# Nanobody swaps against Clostridium botulinum DNA primase

The starting design is a nanobody (VHH) that sits mostly against helices of its target, a sequence from Clostridium botulinum DNA primase. Structures and outcomes alike are computed predictions, not assay measurements.

Target sequence: MLKVSFNYTDRFNQLCTMEHTYDKKVLESRNDIELLTEEFIMFLRSTGFKDEDIQKYVLKIINDKLK

Starting design: EVQLVESGGGQVETGGSLRLSCQASGSIDSIFLMAWFRQRPGKEREFVATIIPRVDFPTYGSSVKGRFTISRDNAKSTVYLQMNSLKPEDTAVYYCYALQGNTESWGQGTQVTVSS

Co-folded model of the target and the binder:
Amino acid sequence: MLKVSFNYTDRFNQLCTMEHTYDKKVLESRNDIELLTEEFIMFLRSTGFKDEDIQKYVLKIINDKLK
Amino acid sequence: EVQLVESGGGQVETGGSLRLSCQASGSIDSIFLMAWFRQRPGKEREFVATIIPRVDFPTYGSSVKGRFTISRDNAKSTVYLQMNSLKPEDTAVYYCYALQGNTESWGQGTQVTVSS
Repeated sequence: MLKVSFNYTDRFNQLCTMEHTYDKKVLESRNDIELLTEEFIMFLRSTGFKDEDIQKYVLKIINDKLK
Repeated sequence: EVQLVESGGGQVETGGSLRLSCQASGSIDSIFLMAWFRQRPGKEREFVATIIPRVDFPTYGSSVKGRFTISRDNAKSTVYLQMNSLKPEDTAVYYCYALQGNTESWGQGTQVTVSS
């Protein structure tokens, strides 16, 4: 069983948290870096960032690796 | 290994629209990243759009942003590329791509031709 947790205390002292648990069957076809990337994007969304802003910083790095 | 089957290519006039489809073997929720690349005549293959299907998170190349939309349909195990406001410079072979567990898979390509 894999557990992923994120915690973020913002500049206004508000705590944002997210937690996900994966069973072993899901993990057999996925590697941890793929799952962590998906979880991080979901976490940024949950803290209130818009996709257009996340795209500028997170997936620009991923897109550069595809070249 | 993920098998990819492309469809939807063809000929269309400038300003027109086409929708490409890429059907993947198995569930696309287990595929980390799917993408469209294209190869224009006499040019190297270039990035067009990506999606992380499980979280529905798209990105776009600068030349197509605002005109093309990548999307997914989990029930059909399919990723789409909606191409609007097509220009003659969009003429290319379009390739579907998938990355799962460090394994890369490519489709055979589908021709898109945009006439003046």

Numbering runs sequentially along each chain, without an antibody scheme. CDR2 supplies most of the interface: binder R54 forms salt bridges with target E38 and E39, while binder V55 and F57 lie against target I41. In CDR1, F32 rests on target E34, T37 and E38, and binder F37 and Y97 meet target L66. Each step makes one or two swaps in the working design, the best binder predicted so far.

## 1. D to T at position 56

Swapping D to T at position 56 is predicted to reduce affinity relative to the starting design. Binder D56 makes a backbone hydrogen bond to target R45, and the variant cannot be placed reliably. Threonine removes a negative charge and branches close to the backbone, either of which might unsettle this loop. D56 stays.

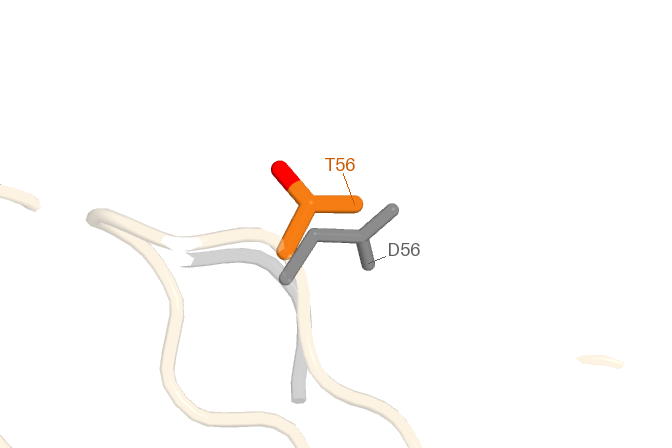
D to T at position 56, with the old side chain gray and the new one orange; target residues, blue in other close-ups, are too distant to be drawn. Only one of the repeated predictions is pictured each time, with dashes for its possible hydrogen bonds; the text counts only contacts that most of the models share.

## 2. F to L at position 32, Y to R at position 97

Together, F to L at position 32 and Y to R at position 97 produce looser predicted binding. The original rings rest on target E34, T37 and E38 and on target L66, respectively, and the variant has no dependable placement. Lost aromatic packing is a plausible cause, though neither swap is isolated. Both are dropped.

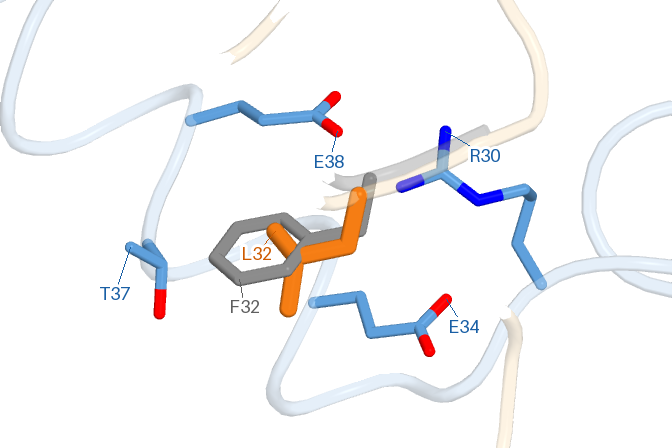
F to L at position 32, with target R30, E34, T37 and E38.

## 3. P to Y at position 58

By the model's reckoning, the variant with P to Y at position 58 binds about as well as the working design. Proline's backbone hydrogen bond to target Q55 gives way to a glancing contact. Binder F47 gains target L59 while binder I52 loses target E38, so the changes may cancel. P58 stays.

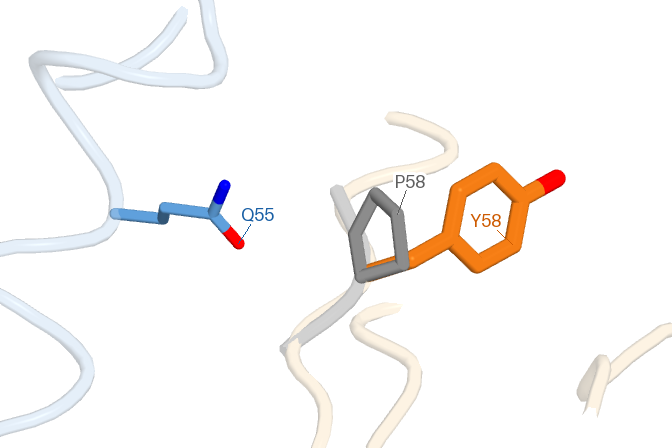
P to Y at position 58, with target Q55.

## 4. F to M at position 57

With F to M at position 57, predicted binding moves upward. Methionine keeps the ring's contacts with target I41, D51, I54 and Q55 and adds L59, perhaps because a flexible chain fits better between these helices. Binder I52 shifts from target E38 to L59, and binder D56 loses its backbone bond to target R45. M57 enters the working design.

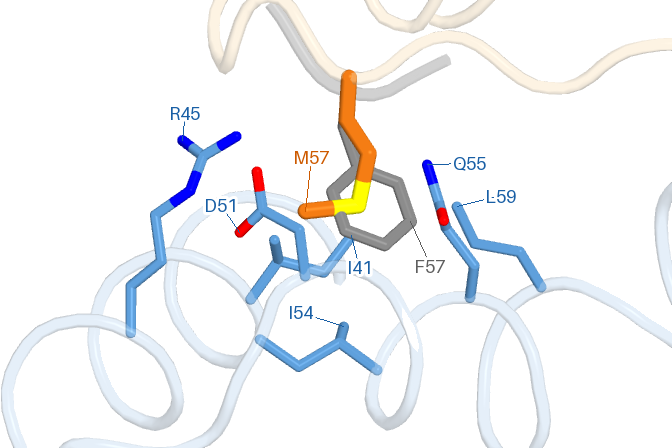
F to M at position 57, with target I41, D51, I54, Q55 and L59.

## 5. T to Y at position 59

In the predictions, T to Y at position 59 appears to boost binding. Threonine at this point touches target Q55, L59 and N63, hydrogen bonding to the last. Tyrosine lies against target L59, K60 and N63, and binder T50 also gains contact with that asparagine. The broad ring may more than repay the lost hydrogen bond. Y59 is carried forward.

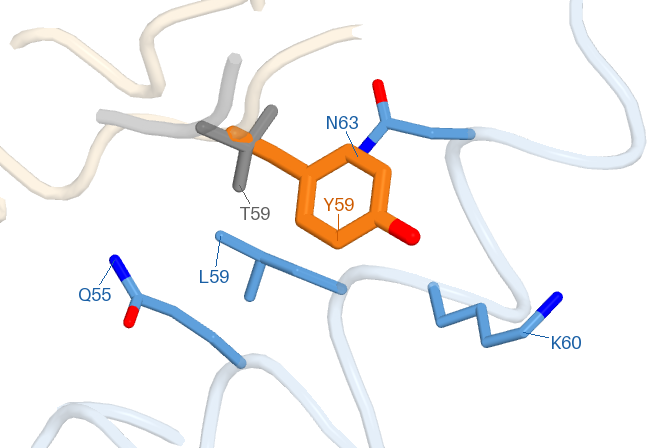
T to Y at position 59, with target Q55, L59, K60 and N63.

## 6. M to S at position 57, P to T at position 58

Against the working design, M to S at position 57 plus P to T at position 58 sharply lowers predicted affinity. Serine retains only target I41, losing D51, I54, Q55 and L59, while threonine keeps the backbone bond to target Q55. The lost packing suggests serine is too small, but replacing proline may also matter. Neither is kept.

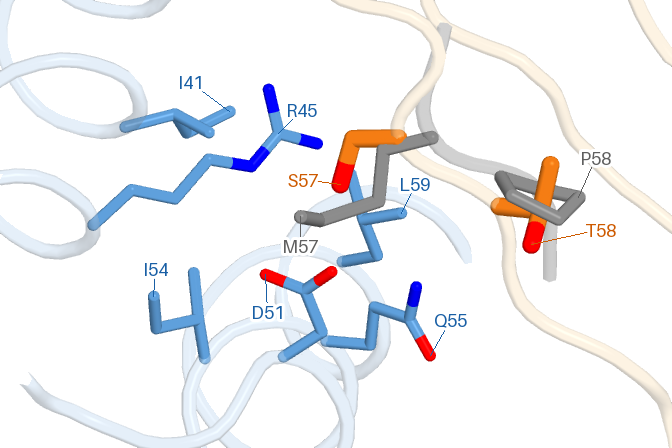
M to S at position 57 and P to T at position 58, with target I41, D51, I54, Q55 and L59.

## 7. Q to H at position 100

Swapping Q to H at position 100 is predicted to roughly preserve affinity. Glutamine rests against target S29, whereas histidine only grazes target E34, and binder Y97 picks up target L66. The loop contact seems dispensable or easily offset. Q100 stays.

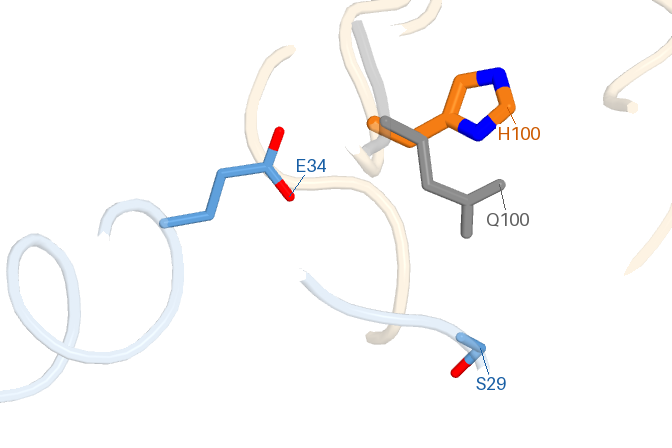
Q to H at position 100, with target S29 and E34.

## 8. S to G at position 30, Y to W at position 59

Combining S to G at position 30 with Y to W at position 59 produces looser modelled binding. Glycine keeps the backbone bond to target R30. Tryptophan holds target L59 but trades K60 and N63 for Q55. The bulkier ring may fit the helix less well, or glycine may loosen CDR1. Both are dropped.

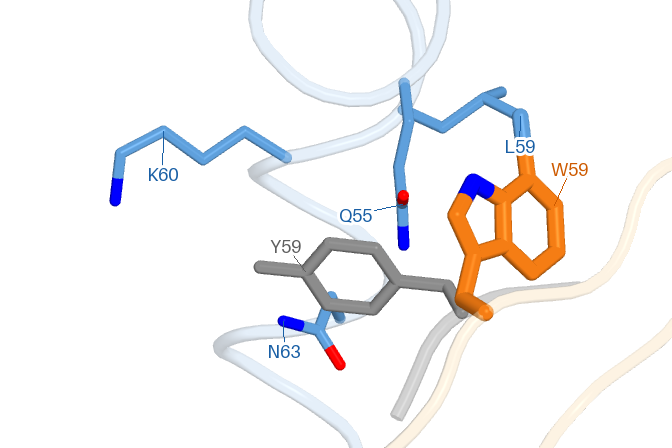
Y to W at position 59, with target Q55, L59, K60 and N63.

## 9. F to D at position 32

The model rates the variant with F to D at position 32 a far weaker binder. Phenylalanine covers target E34, T37 and E38, and no trustworthy arrangement emerges with aspartate. The swap probably both removes packing and brings a repelling charge toward the two glutamates. F32 stays.

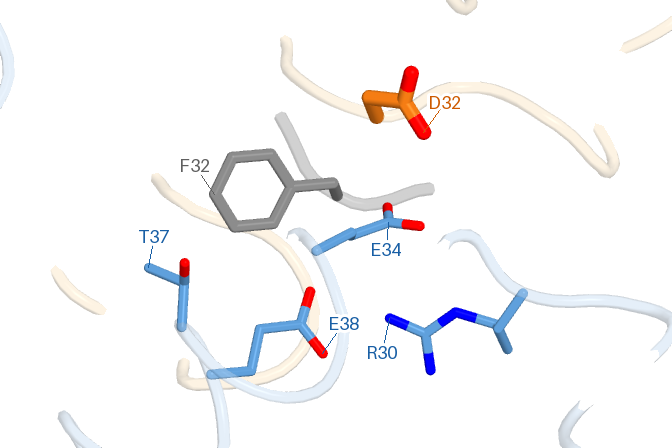
F to D at position 32, with target R30, E34, T37 and E38.

## 10. S to T at position 30

With S to T at position 30, predicted binding stays about level. Both residues bond to target R30 through the backbone, which may explain why an extra methyl group matters little. Binder Y97 gains target L66 without evident benefit. S30 stays.

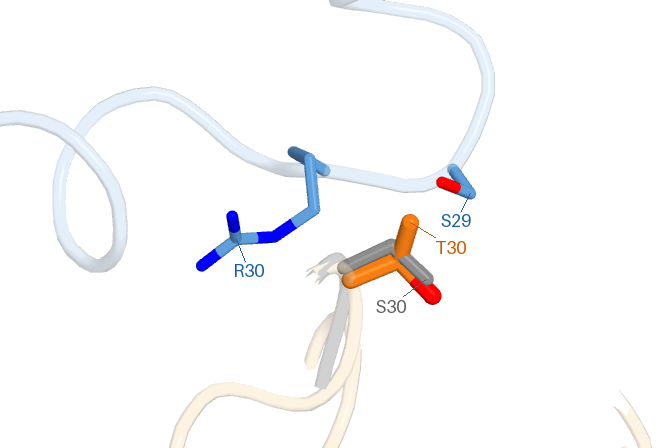
S to T at position 30, with target S29 and R30.

## 11. D to I at position 56

In the predictions, D to I at position 56 appears to compromise binding severely. Either residue only brushes target R45, so direct contacts do not explain the loss. Farther away, binder T50 trades target N63 for L66, and binder Y59 loses target K60. Like threonine in step 1, isoleucine is uncharged and branched near the backbone, suggesting an effect of charge or loop shape. D56 stays.

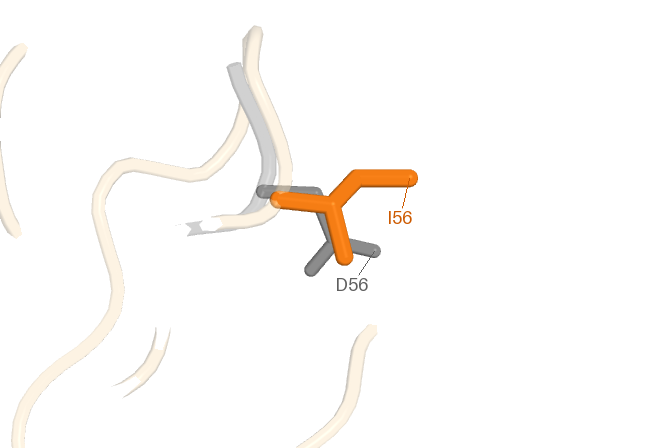
D to I at position 56, with no target residue near enough to be drawn.

## 12. T to R at position 50, P to T at position 58

Relative to the working design, T to R at position 50 with P to T at position 58 greatly lowers computed affinity. Binder T50 touches and hydrogen bonds to target N63, and binder P58 makes a backbone bond to target Q55. The variant's placement is uncertain. A long, charged arginine might crowd the helix, but its effect cannot be separated from the loss of proline. Neither is kept.

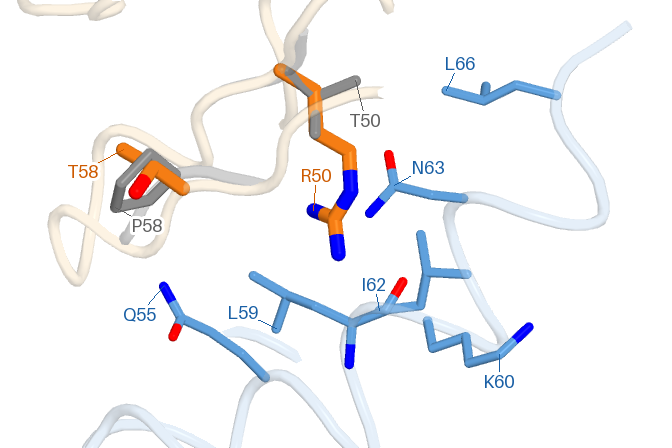
T to R at position 50 and P to T at position 58, overlaid on the earlier design's pose, with target Q55, L59, N63 and L66.

## 13. V to S at position 55, N to Y at position 102

The pair V to S at position 55 and N to Y at position 102 is predicted to reduce affinity. Serine keeps the backbone bond to target R45 but loses valine's packing against E38, I41 and M42. Tyrosine touches target N31 without asparagine's hydrogen bond, and binder R54 stops packing against target Y22. Any of these losses could contribute, and both swaps are dropped.

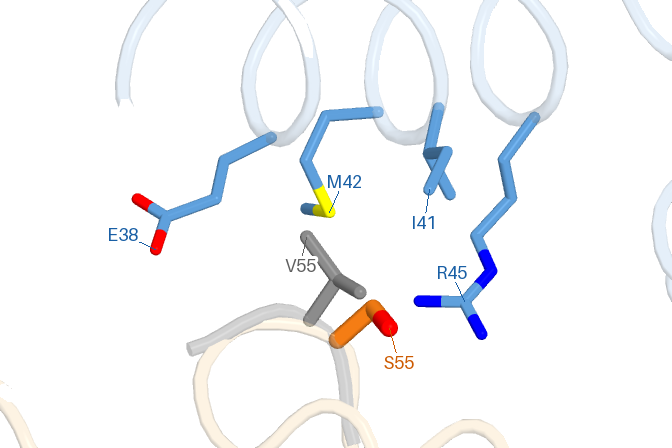
V to S at position 55, with target E38, I41, M42 and R45.

## 14. P to Y at position 58

Tried with binder M57 and Y59 in place, P to Y at position 58 produces looser predicted binding. The backbone bond to target Q55 survives and binder Y97 gains target L66, so the contacts offer no explanation. The swap is neutral in step 3, which suggests that its effect depends on its neighbours. P58 stays.

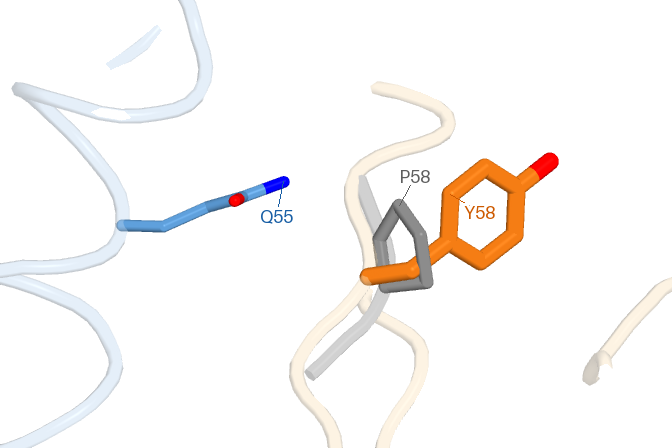
P to Y at position 58, with target Q55.

## 15. G to H at position 101

By the model's reckoning, G to H at position 101 gives about as good a binder as the working design. Histidine keeps the backbone bond to target E34, lies against target S29, R30 and N31, and hydrogen bonds to the backbone of the latter two. These added contacts may only repay the cost of displacing water from a polar loop. G101 stays.

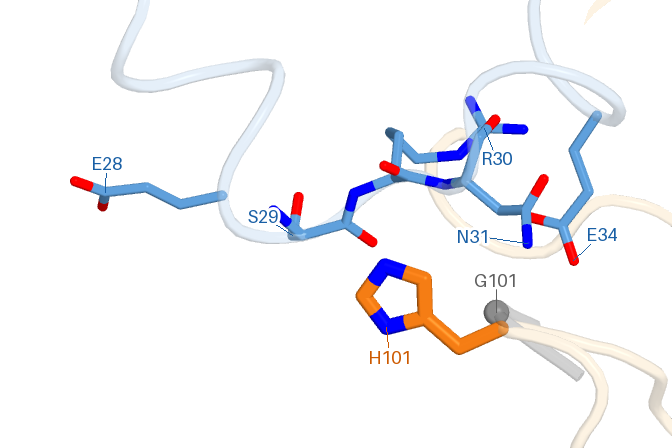
G to H at position 101, with target S29, R30, N31 and E34.

## 16. I to Y at position 52, P to I at position 53

With I to Y at position 52 and P to I at position 53, predicted binding moves upward. Tyrosine keeps target L59, adds I62 and hydrogen bonds to N63, while binder T50 moves from target N63 to L66. Binder F32 gains target I62, binder F47 gains target K67, and binder V55 loses target M42.

A ring tipped with a hydroxyl plausibly suits this partly nonpolar, partly polar helix face. Binder position 53 has no consistent target contact before or after, but could reshape the loop, so the credit belongs to the pair. Both are carried forward.

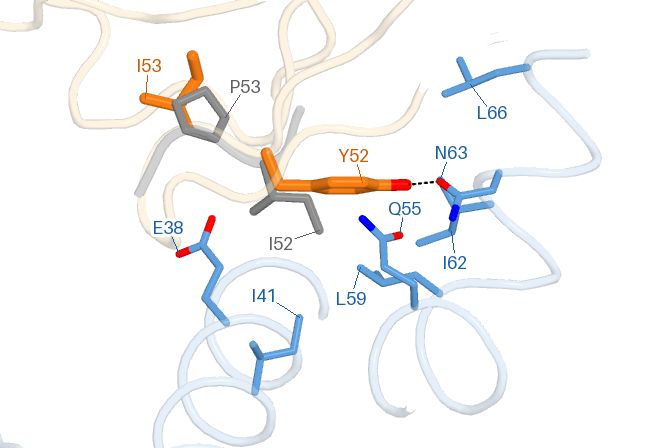
I to Y at position 52 and P to I at position 53, with target residues including L59, I62, N63 and L66.

## 17. Y to P at position 52

In the predictions, Y to P at position 52 appears to compromise binding badly. The variant has no reliable placement. Proline lacks the aromatic ring that meets target L59 and I62 and the hydroxyl available to target N63, and it may also distort CDR2. Y52 stays.

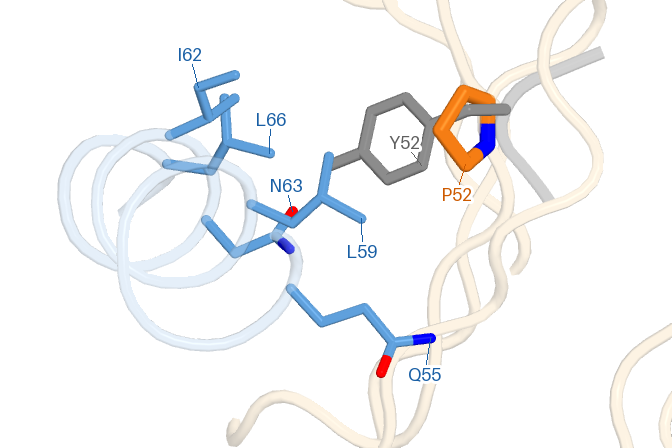
Y to P at position 52, with target Q55, L59, I62, N63 and L66.

## 18. L to F at position 33, R to H at position 54

With the working design as the baseline, L to F at position 33 plus R to H at position 54 lowers predicted affinity. Phenylalanine settles against target L66, which leucine only skims. Histidine touches target E38 but loses arginine's salt bridges to E38 and E39, its hydrogen bond to Y22 and its packing against Y22 and M42. Those losses probably outweigh the gain, although neither swap is tested alone. Both are dropped.

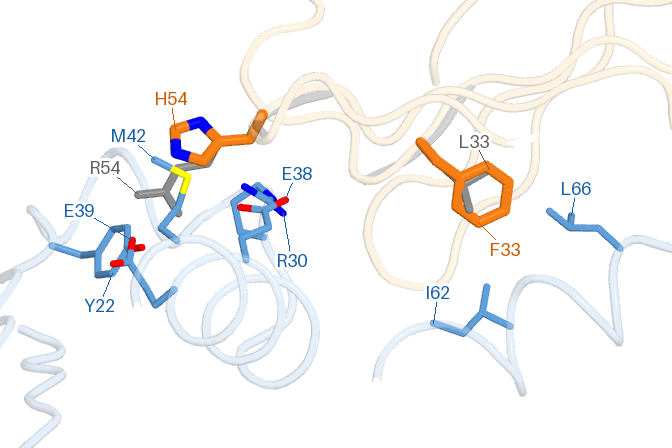
L to F at position 33 and R to H at position 54, with target Y22, E38, E39, M42, I62 and L66.

## 19. S to E at position 30, V to D at position 55

Together, S to E at position 30 and V to D at position 55 are predicted to reduce affinity greatly. Serine makes a backbone bond to target R30, and valine makes one to target R45 while touching E38 and I41. The variant cannot be positioned with confidence. Aspartate would seem ill suited to that acidic and nonpolar patch, but the new glutamate may contribute too. Neither is kept.

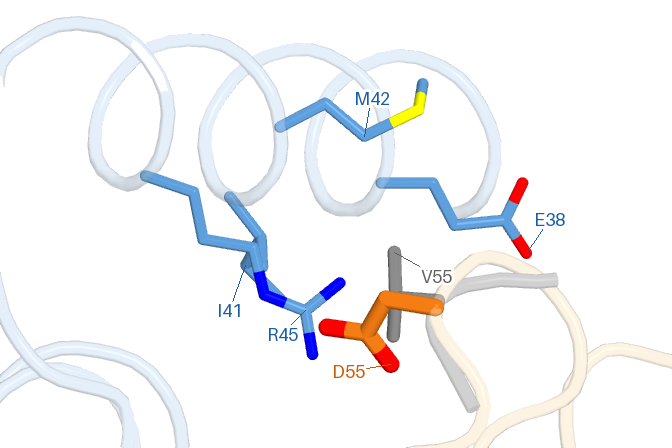
V to D at position 55, overlaid on the earlier design's pose, with target E38, I41, M42 and R45.

## The final design and what the target favors

The best design comes from step 16. It carries I to Y at position 52, P to I at position 53, F to M at position 57 and T to Y at position 59. It is predicted to bind far better than the start, with moderate confidence in the modelled interface.

Final design: EVQLVESGGGQVETGGSLRLSCQASGSIDSIFLMAWFRQRPGKEREFVATIYIRVDMPYYGSSVKGRFTISRDNAKSTVYLQMNSLKPEDTAVYYCYALQGNTESWGQGTQVTVSS

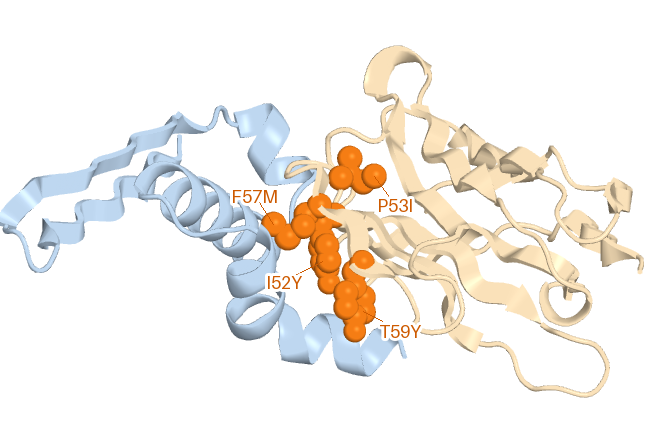
The whole final complex, with the target pale blue, the binder pale orange and side chains that differ from the start as orange spheres.

The predictions favor an interface carried by CDR2. The clearest evidence, from single swaps, supports flexible, nonpolar methionine at binder position 57, against target D51, I54 and Q55, and tyrosine at binder position 59, which ends up along target Q55, N63 and K67 and hydrogen bonds to the lysine. Binder Y52, paired with I53, is favored against target L59, I62 and N63.

Around target E38, the predictions favor keeping the binder's aromatic F32, positive R54 and nonpolar V55, though much of that evidence comes from paired swaps. They also favor retaining binder D56 and P58, possibly for loop shape.

The predictions argue against acidic side chains facing the target's glutamates, proline at binder position 52, and threonine or isoleucine at 56. Less certainly, they disfavor serine at 55 or 57, arginine at 50 and tryptophan at 59. Single swaps at binder positions 30, 100 and 101 leave predicted binding about unchanged, even where they add contacts with the target's loop.